# Mutations in a minibinder against a putative pre-16S rRNA nuclease

The target is the putative pre-16S rRNA nuclease of Yersinia pseudotuberculosis serotype O:3.

Target sequence: MANRTIIAFDFGTKSIGVAIGQEVTGTARALTAFKAQDGTPDWQQVEKLLKEWQPNLVVVGLPLNMDGTEQPLTARARRFANRLHGRFGVQVALQDERLSTVEARANLFDRGGYRALDKGSVDAASAVIILESWFDEQAG

Starting binder sequence: SKRETVMAMYNYVKKVRGEIKERKGRLDVGRELLYMIERSDLSGEAAALAVEMILALVGGKISVDQFIELLEMLAYADVKDVREKFEEILRSN

Every structure and every effect on binding described here is a computational prediction, not a measurement.

## R39->Y

Would one expect R39->Y to weaken binding relative to the starting design? No, better binding is predicted, and this mutant becomes the working design.

In binder helix 2, R39 only grazes target D110 and G113, whereas tyrosine rests against target R115. An aromatic ring may suit that arginine better than another positive charge does. Nearby, binder Y35 moves from target R111 to L108, and binder E32 loses its salt bridge to target R111.

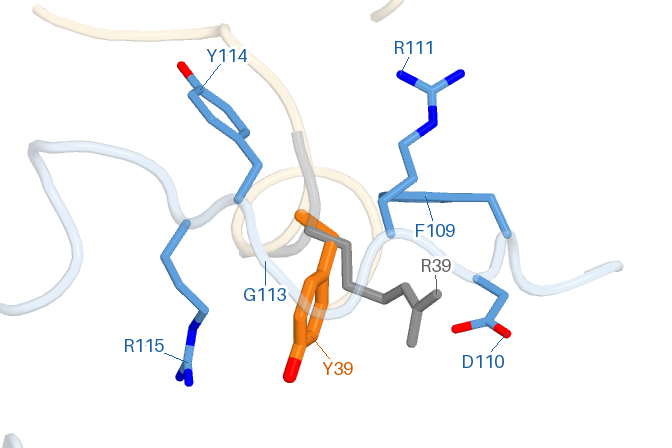
R39->Y, with the old side chain in gray, the new one in orange, and target residues including D110, G113 and R115 in blue. The close-ups each come from a single predicted structure, whose polar contacts are dashed; the text counts only contacts that most of the models share.

## R23->Y

Does binding rise after R23->Y? No, it is predicted to fall sharply, so the working design stays.

R23, in binder helix 2, forms a salt bridge with target E132 and a hydrogen bond to the backbone of target G26. The mutant cannot be placed reliably on the target. Lost charge pairing and an awkwardly bulky ring are both plausible causes.

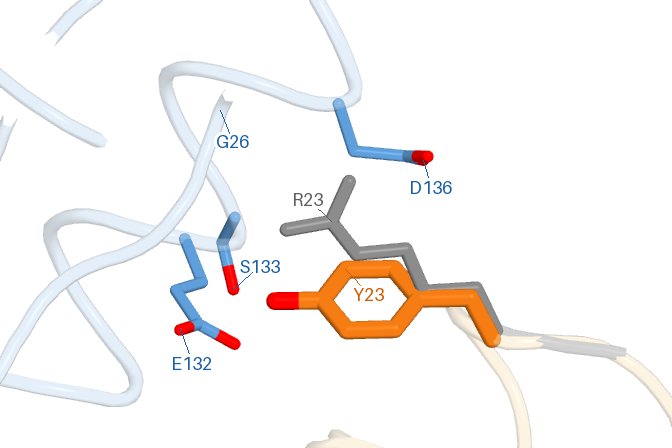
R23->Y laid onto the earlier pose, near target G26, E132 and D136.

## Y12->R + Y39->K + D41->G

What is the effect of Y12->R + Y39->K + D41->G? Strongly unfavourable: predicted binding suffers greatly.

The binder gives up Y12 in helix 1, which contacts target A104 and A106, and the Y39 ring that meets target R115. Its loop residue D41 has no consistent partner, though glycine could loosen the loop. No dependable complex emerges, and the three effects cannot be separated.

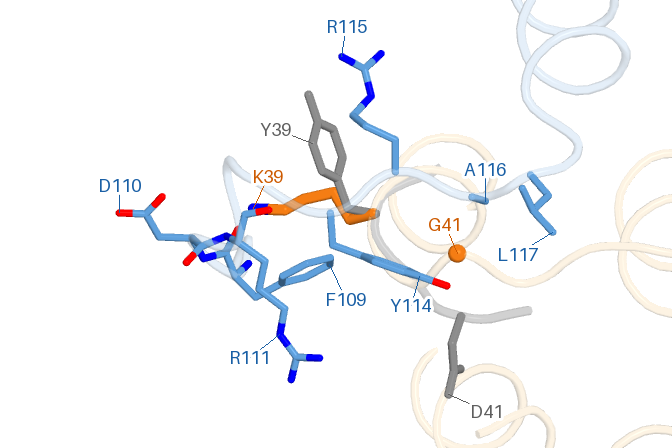
Y39->K and D41->G laid onto the earlier pose, near target D110, Y114 and R115.

## E32->D + Y39->E + D41->L

What is E32->D + Y39->E + D41->L likely to do to binding? It is predicted to diminish it.

In binder helix 2, E32 lies against target L99, R105 and A106, while the shorter aspartate hydrogen-bonds to target S100 and T101. Binder E39 pairs with target R105, replacing the ring contact with R115, and binder L41 finds no steady partner. The pose shifts, costing binder D28 a hydrogen bond to target S100, and binder R31 its hydrogen bond to target E97 and contact with I129. These losses may outweigh the new polar contacts.

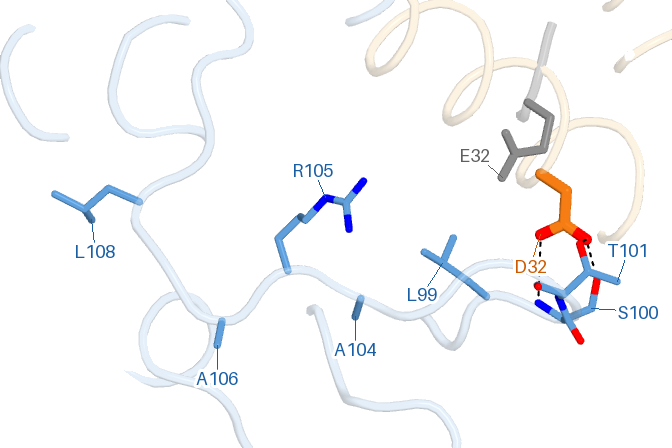
E32->D beside target L99, S100, T101 and R105.

## R23->K + E32->Q + Y35->R

Is R23->K + E32->Q + Y35->R at least as good as the working design? Yes, it is predicted to surpass it, and all three mutations carry forward.

All lie in binder helix 2. K23 stays positive but only brushes target E132 and D136. Q32 contacts target L99 and L108, while R35 trades the tyrosine's contact with target L108 for a light touch on F109 and D110. Binder M36 gains nonpolar contact with target F109, which may help, but the contacts do not clearly explain the gain.

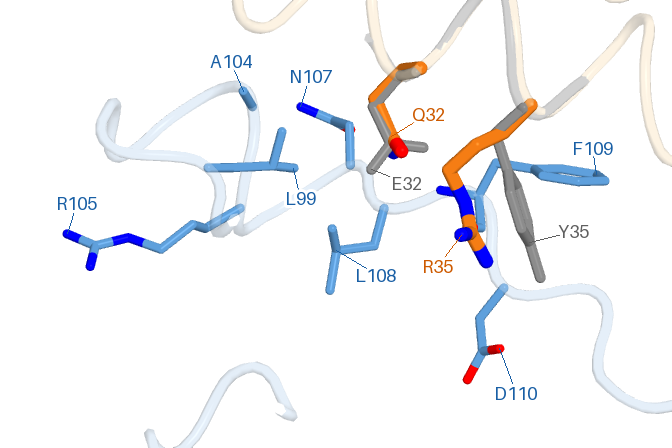
E32->Q and Y35->R beside target L99, L108, F109 and D110.

## K23->N + G30->Y + L42->E

How does K23->N + G30->Y + L42->E compare with the working design? It is predicted to underperform by a wide margin.

G30, in binder helix 2, sits close to target I129, where a tyrosine may not fit. Binder N23 removes a positive charge near target E132 and D136, and binder E42 adds a charge to the loop whose backbone holds target K119. With the mutant's placement uncertain, any of these could be responsible.

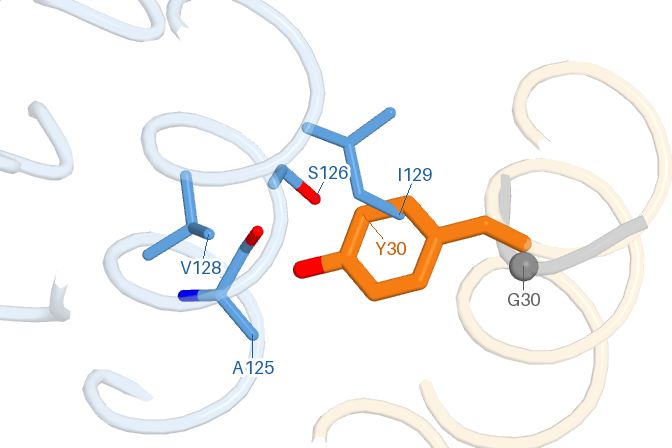
G30->Y laid onto the earlier pose, near target A125, V128 and I129.

## V58->K

Would one anticipate weaker binding from V58->K? Yes, much weaker binding is predicted.

V58, in binder helix 3, lightly touches target I129 and E132. Lysine might seem a good partner for that glutamate, but no reliable binding arrangement is found. One possible reason is the cost of partly burying a charge beside the isoleucine.

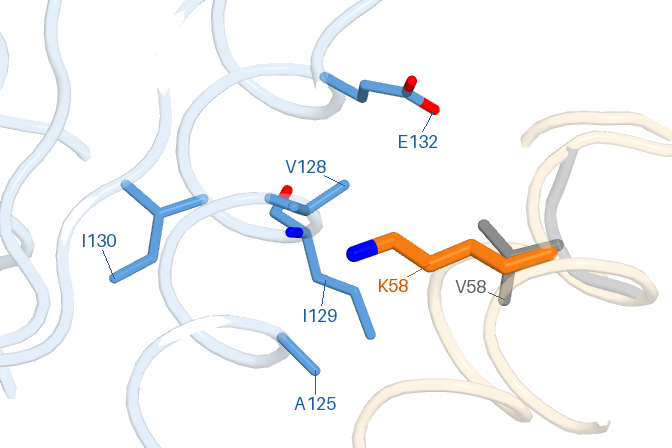
V58->K laid onto the earlier pose, near target V128, I129 and E132.

## R31->S + M36->S + L55->F

Does R31->S + M36->S + L55->F raise binding? No, predicted binding drops steeply.

In binder helix 2, R31 hydrogen-bonds to the backbone of target E97 and lies along L99 and I129, while binder M36 meets target F109. Serines probably cannot reach these partners. In binder helix 3, L55 fits against target A125 and V128, where phenylalanine may be too large. The mutant yields no trustworthy complex to distinguish these explanations.

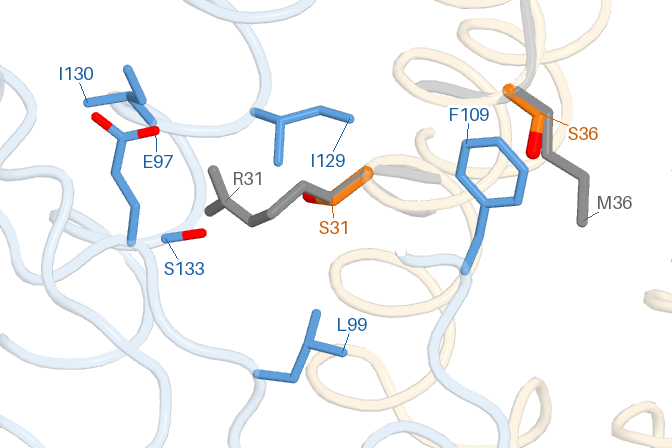
R31->S and M36->S laid onto the earlier pose, near target E97, L99, F109 and I129.

## E38->K

How would one characterise E38->K? As very unfavourable: computed binding is far worse.

E38, in binder helix 2, forms a salt bridge with target R115 but also sits near the negative target D123. Reversing its charge could relieve one repulsion while creating another. In this sequence the trade appears costly, although the mutant's position is too uncertain to show why.

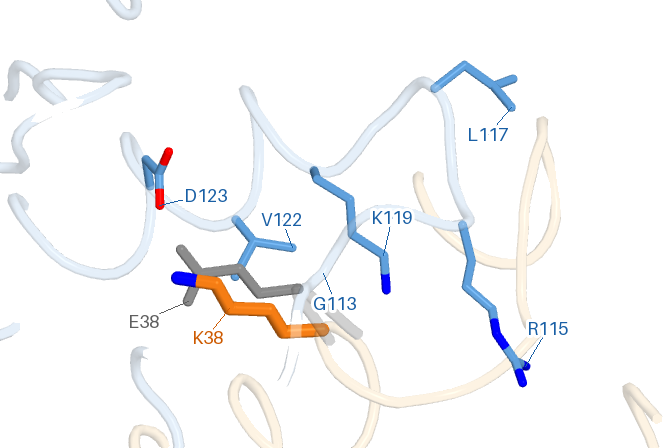
E38->K beside target R115, K119 and D123.

## Q32->E + R35->K + E38->K

What is Q32->E + R35->K + E38->K likely to do to binding? It is predicted to enhance it, making this the working design.

Binder K38 now forms a salt bridge with target D123 and touches A116. The restored binder E32 hydrogen-bonds to the backbone of target R105, while binder K35 has no stable contact. Binder V16 and E19 also reach target V102, and binder M36 reaches target R105.

E38->K alone fares badly, so its effect evidently depends on its neighbours. Perhaps glutamate at binder position 32 offsets the added positive charge, but neither companion mutation is tested alone.

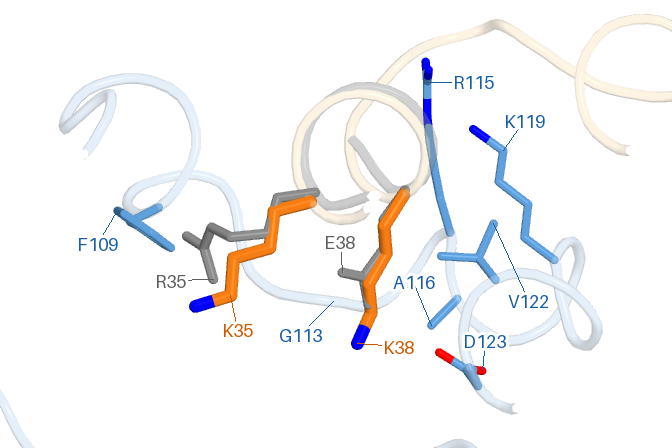
E38->K and R35->K beside target F109, R115, A116 and D123.

## V51->A

Does V51->A meet the standard of the working design? Yes, its predicted binding is better, and alanine is kept.

At this site in binder helix 3, both side chains touch target V122. The new contacts appear elsewhere: binder Y12 hydrogen-bonds to the backbone of target E103, and binder E32 settles against target R105 and A106. The smaller side chain may let the binder seat more comfortably.

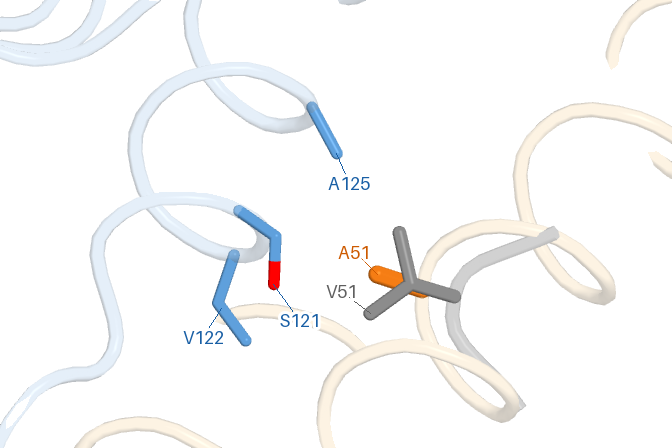
V51->A beside target S121, V122 and A125.

## L34->Q + K35->W + A51->Y

How does L34->Q + K35->W + A51->Y fare against the working design? It is expected to bind far less well.

L34, in binder helix 2, rests on target A125 and S126. Binder K35 now meets target A106, and binder A51 meets target V122. The mutant makes the first site polar and puts large rings at the other two, and it has no convincing docked position. Crowding and lost hydrophobic contact could each contribute.

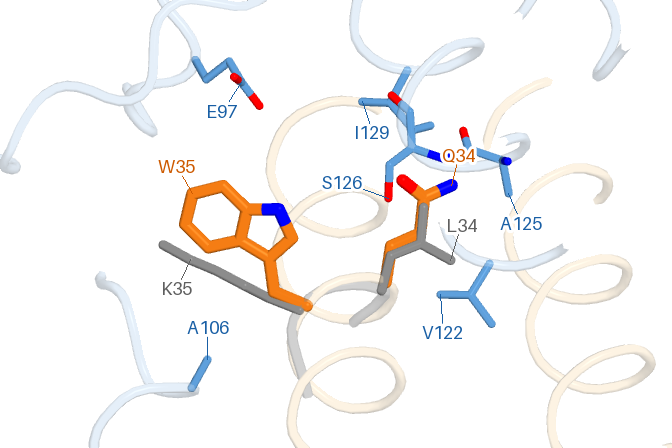
K35->W and L34->Q laid onto the earlier pose, near target A106, A125 and S126.

## L27->N

Should L27->N bind less well than the working design? Yes, far weaker binding is expected.

L27, in binder helix 2, spans target I129, E132, S133 and D136. Asparagine still touches target I129 and adds hydrogen bonds to S133 and D136, and binder K23 gains a salt bridge to target D136. However, binder R31 loses its packing with target L99, as does binder K38 with target V122 and D123. The new polar bonds, which compete with water, apparently cannot replace leucine's fit.

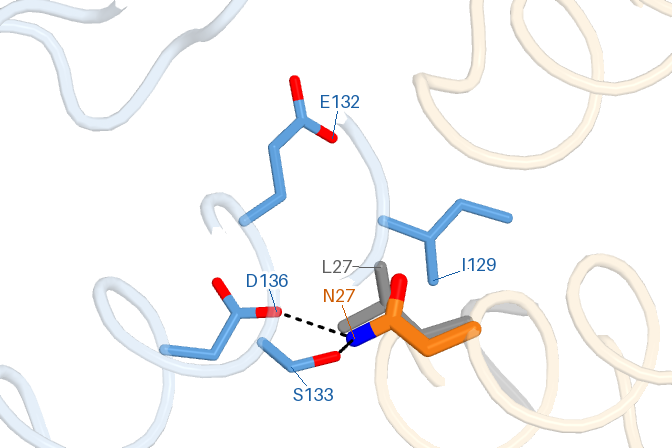
L27->N beside target I129, E132, S133 and D136.

## E4->Y + K35->M + L42->I

Does binding increase with E4->Y + K35->M + L42->I? No, it is predicted to fall.

E4, in binder helix 1, skims target R111, and tyrosine finds no lasting contact there. Binder position 35 switches from target A106 to L99, while binder I42 keeps the backbone hydrogen bond to target K119. Binder A8 loses target F109, and binder Y12 loses target E103 and R105. A looser helix 1 may explain the decline, though no single mutation can be blamed.

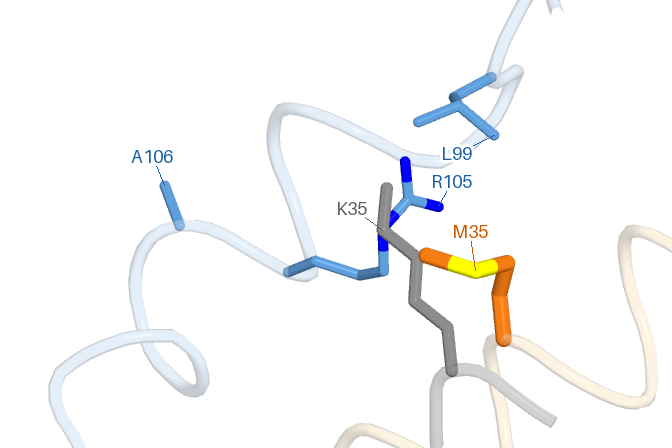
K35->M beside target L99, R105 and A106.

## E32->D

What effect does E32->D have on binding? A very unfavourable one: modelled binding suffers heavily.

Binder E32 lies along target A104, R105 and A106, hydrogen-bonding to the backbone of the last two. Aspartate, one carbon shorter, bonds to target S100 instead. Binder Y12 also loses target E103 and R105, and binder K24 loses target T101. Since the charge is unchanged, reach seems to matter, in keeping with the earlier triple mutant containing this aspartate.

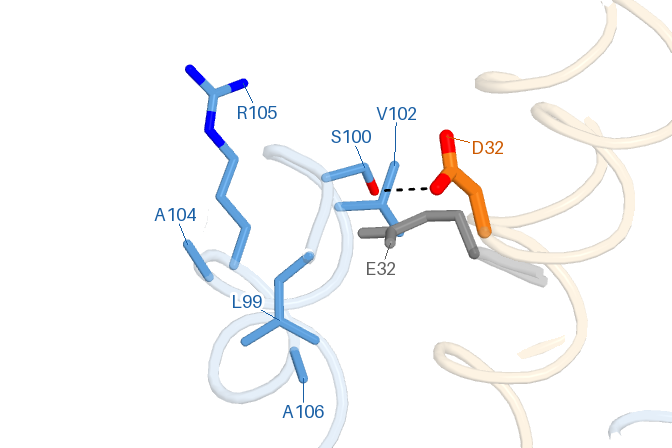
E32->D beside target S100, A104, R105 and A106.

## K38->R + D41->E + L55->I

What is K38->R + D41->E + L55->I likely to do? It is predicted to diminish binding greatly.

Binder R38 keeps lysine's salt bridges to target D10 and D123 and its hydrogen bond to S126, but comes close to the positive target R115. Binder E41 loses the contact with target Y114, while binder I55 retains target A125, V128 and I129. Binder helix 1 also loses contacts with target V102, E103 and F109. Repulsion may contribute, but these conservative changes are only tested together.

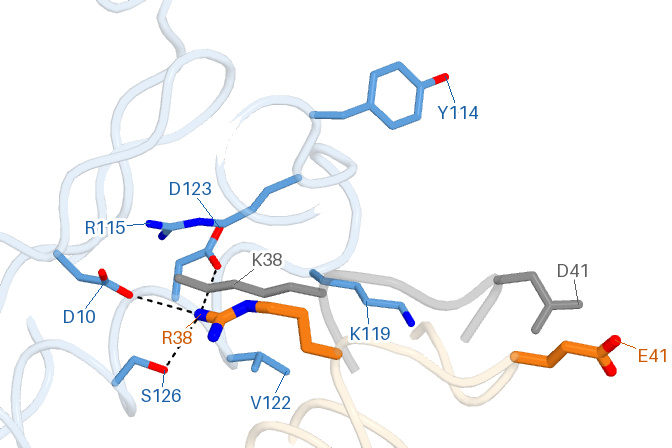
K38->R and D41->E beside target D10, Y114, R115 and D123.

## S40->V

Does S40->V at least match the working design? No, it is predicted to fall far short.

Either residue in this binder loop makes a backbone hydrogen bond to target K119. Farther away, binder Y12 moves from target E103 and R105 to A104 and A106, and binder V16 loses target V102. Branched valine may strain the loop, but the local contacts do not explain so large a loss.

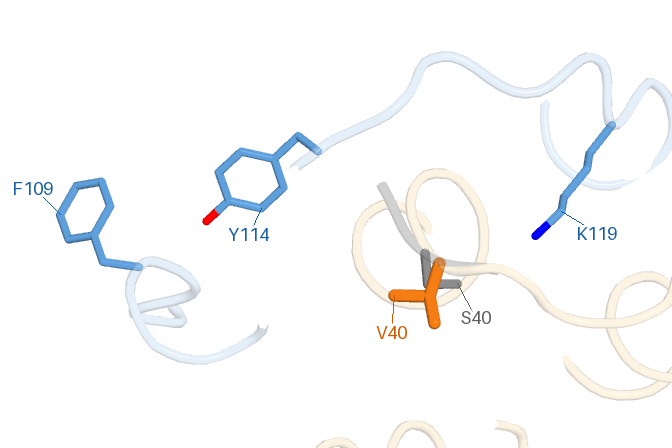
S40->V beside target F109, Y114 and K119.

## L34->D

How does L34->D measure up to the working design? It is predicted to perform far worse.

Binder L34 sits against A125 and S126 on the target helix, and with aspartate there the complex cannot be modelled with confidence. Burying a short, charged side chain in place of leucine is probably costly. The earlier mutant with glutamine here is consistent with a preference for a nonpolar residue.

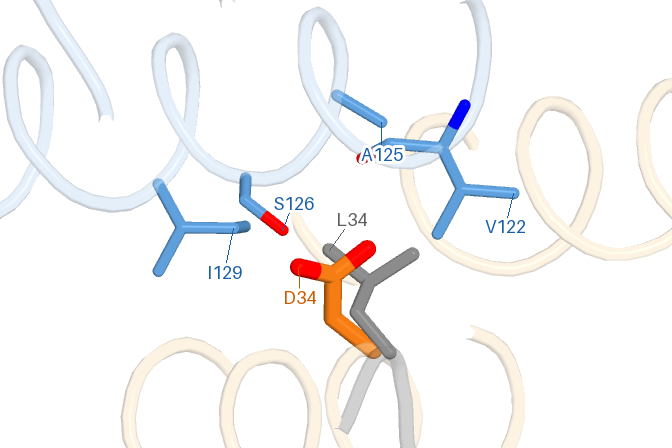
L34->D laid onto the earlier pose, near target V122, A125, S126 and I129.

## The resulting design

The best design by prediction is the one obtained with V51->A, and its computed binding is far better than that of the start. It carries R23->K + Y35->K + E38->K + R39->Y + V51->A, with position 32 back at glutamate.

Final binder sequence: SKRETVMAMYNYVKKVRGEIKEKKGRLDVGRELLKMIKYSDLSGEAAALAAEMILALVGGKISVDQFIELLEMLAYADVKDVREKFEEILRSN

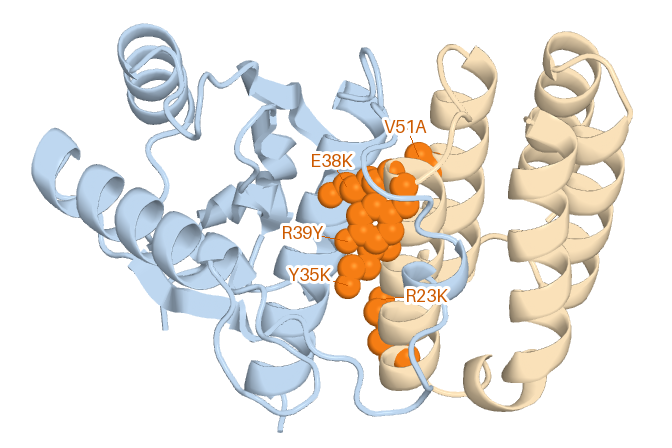
The whole final complex, with the target in pale blue, the binder in pale orange, and side chains that differ from the start as orange spheres.

## What this target wants from a binder

The predictions favour an interface carried by binder helix 2. Its leucines at 27 and 34 lie against the target helix running through A125, I129 and D136. Binder helix 3 supports them with nonpolar L55 and V58, and with a small residue at 51 facing target V122.

Around this core, the favoured polar side chains have both suitable charge and suitable reach. Binder D28, R31 and E32 hydrogen-bond to the target backbone between E97 and A106, and a positive residue at binder position 23 faces target E132. Binder K38 pairs with target D10 and D123, but is favoured only in the company of binder E32 and K35. Tyrosine is preferred to arginine at binder position 39, beside the stretch of backbone that holds target K119.

The predictions argue against asparagine at binder position 27, a charge at 34 or 58, tyrosine at 23, the shorter aspartate at 32 and valine at 40. They also favour preserving the existing fit, including that of helix 1, over adding hydrogen bonds or salt bridges at its expense.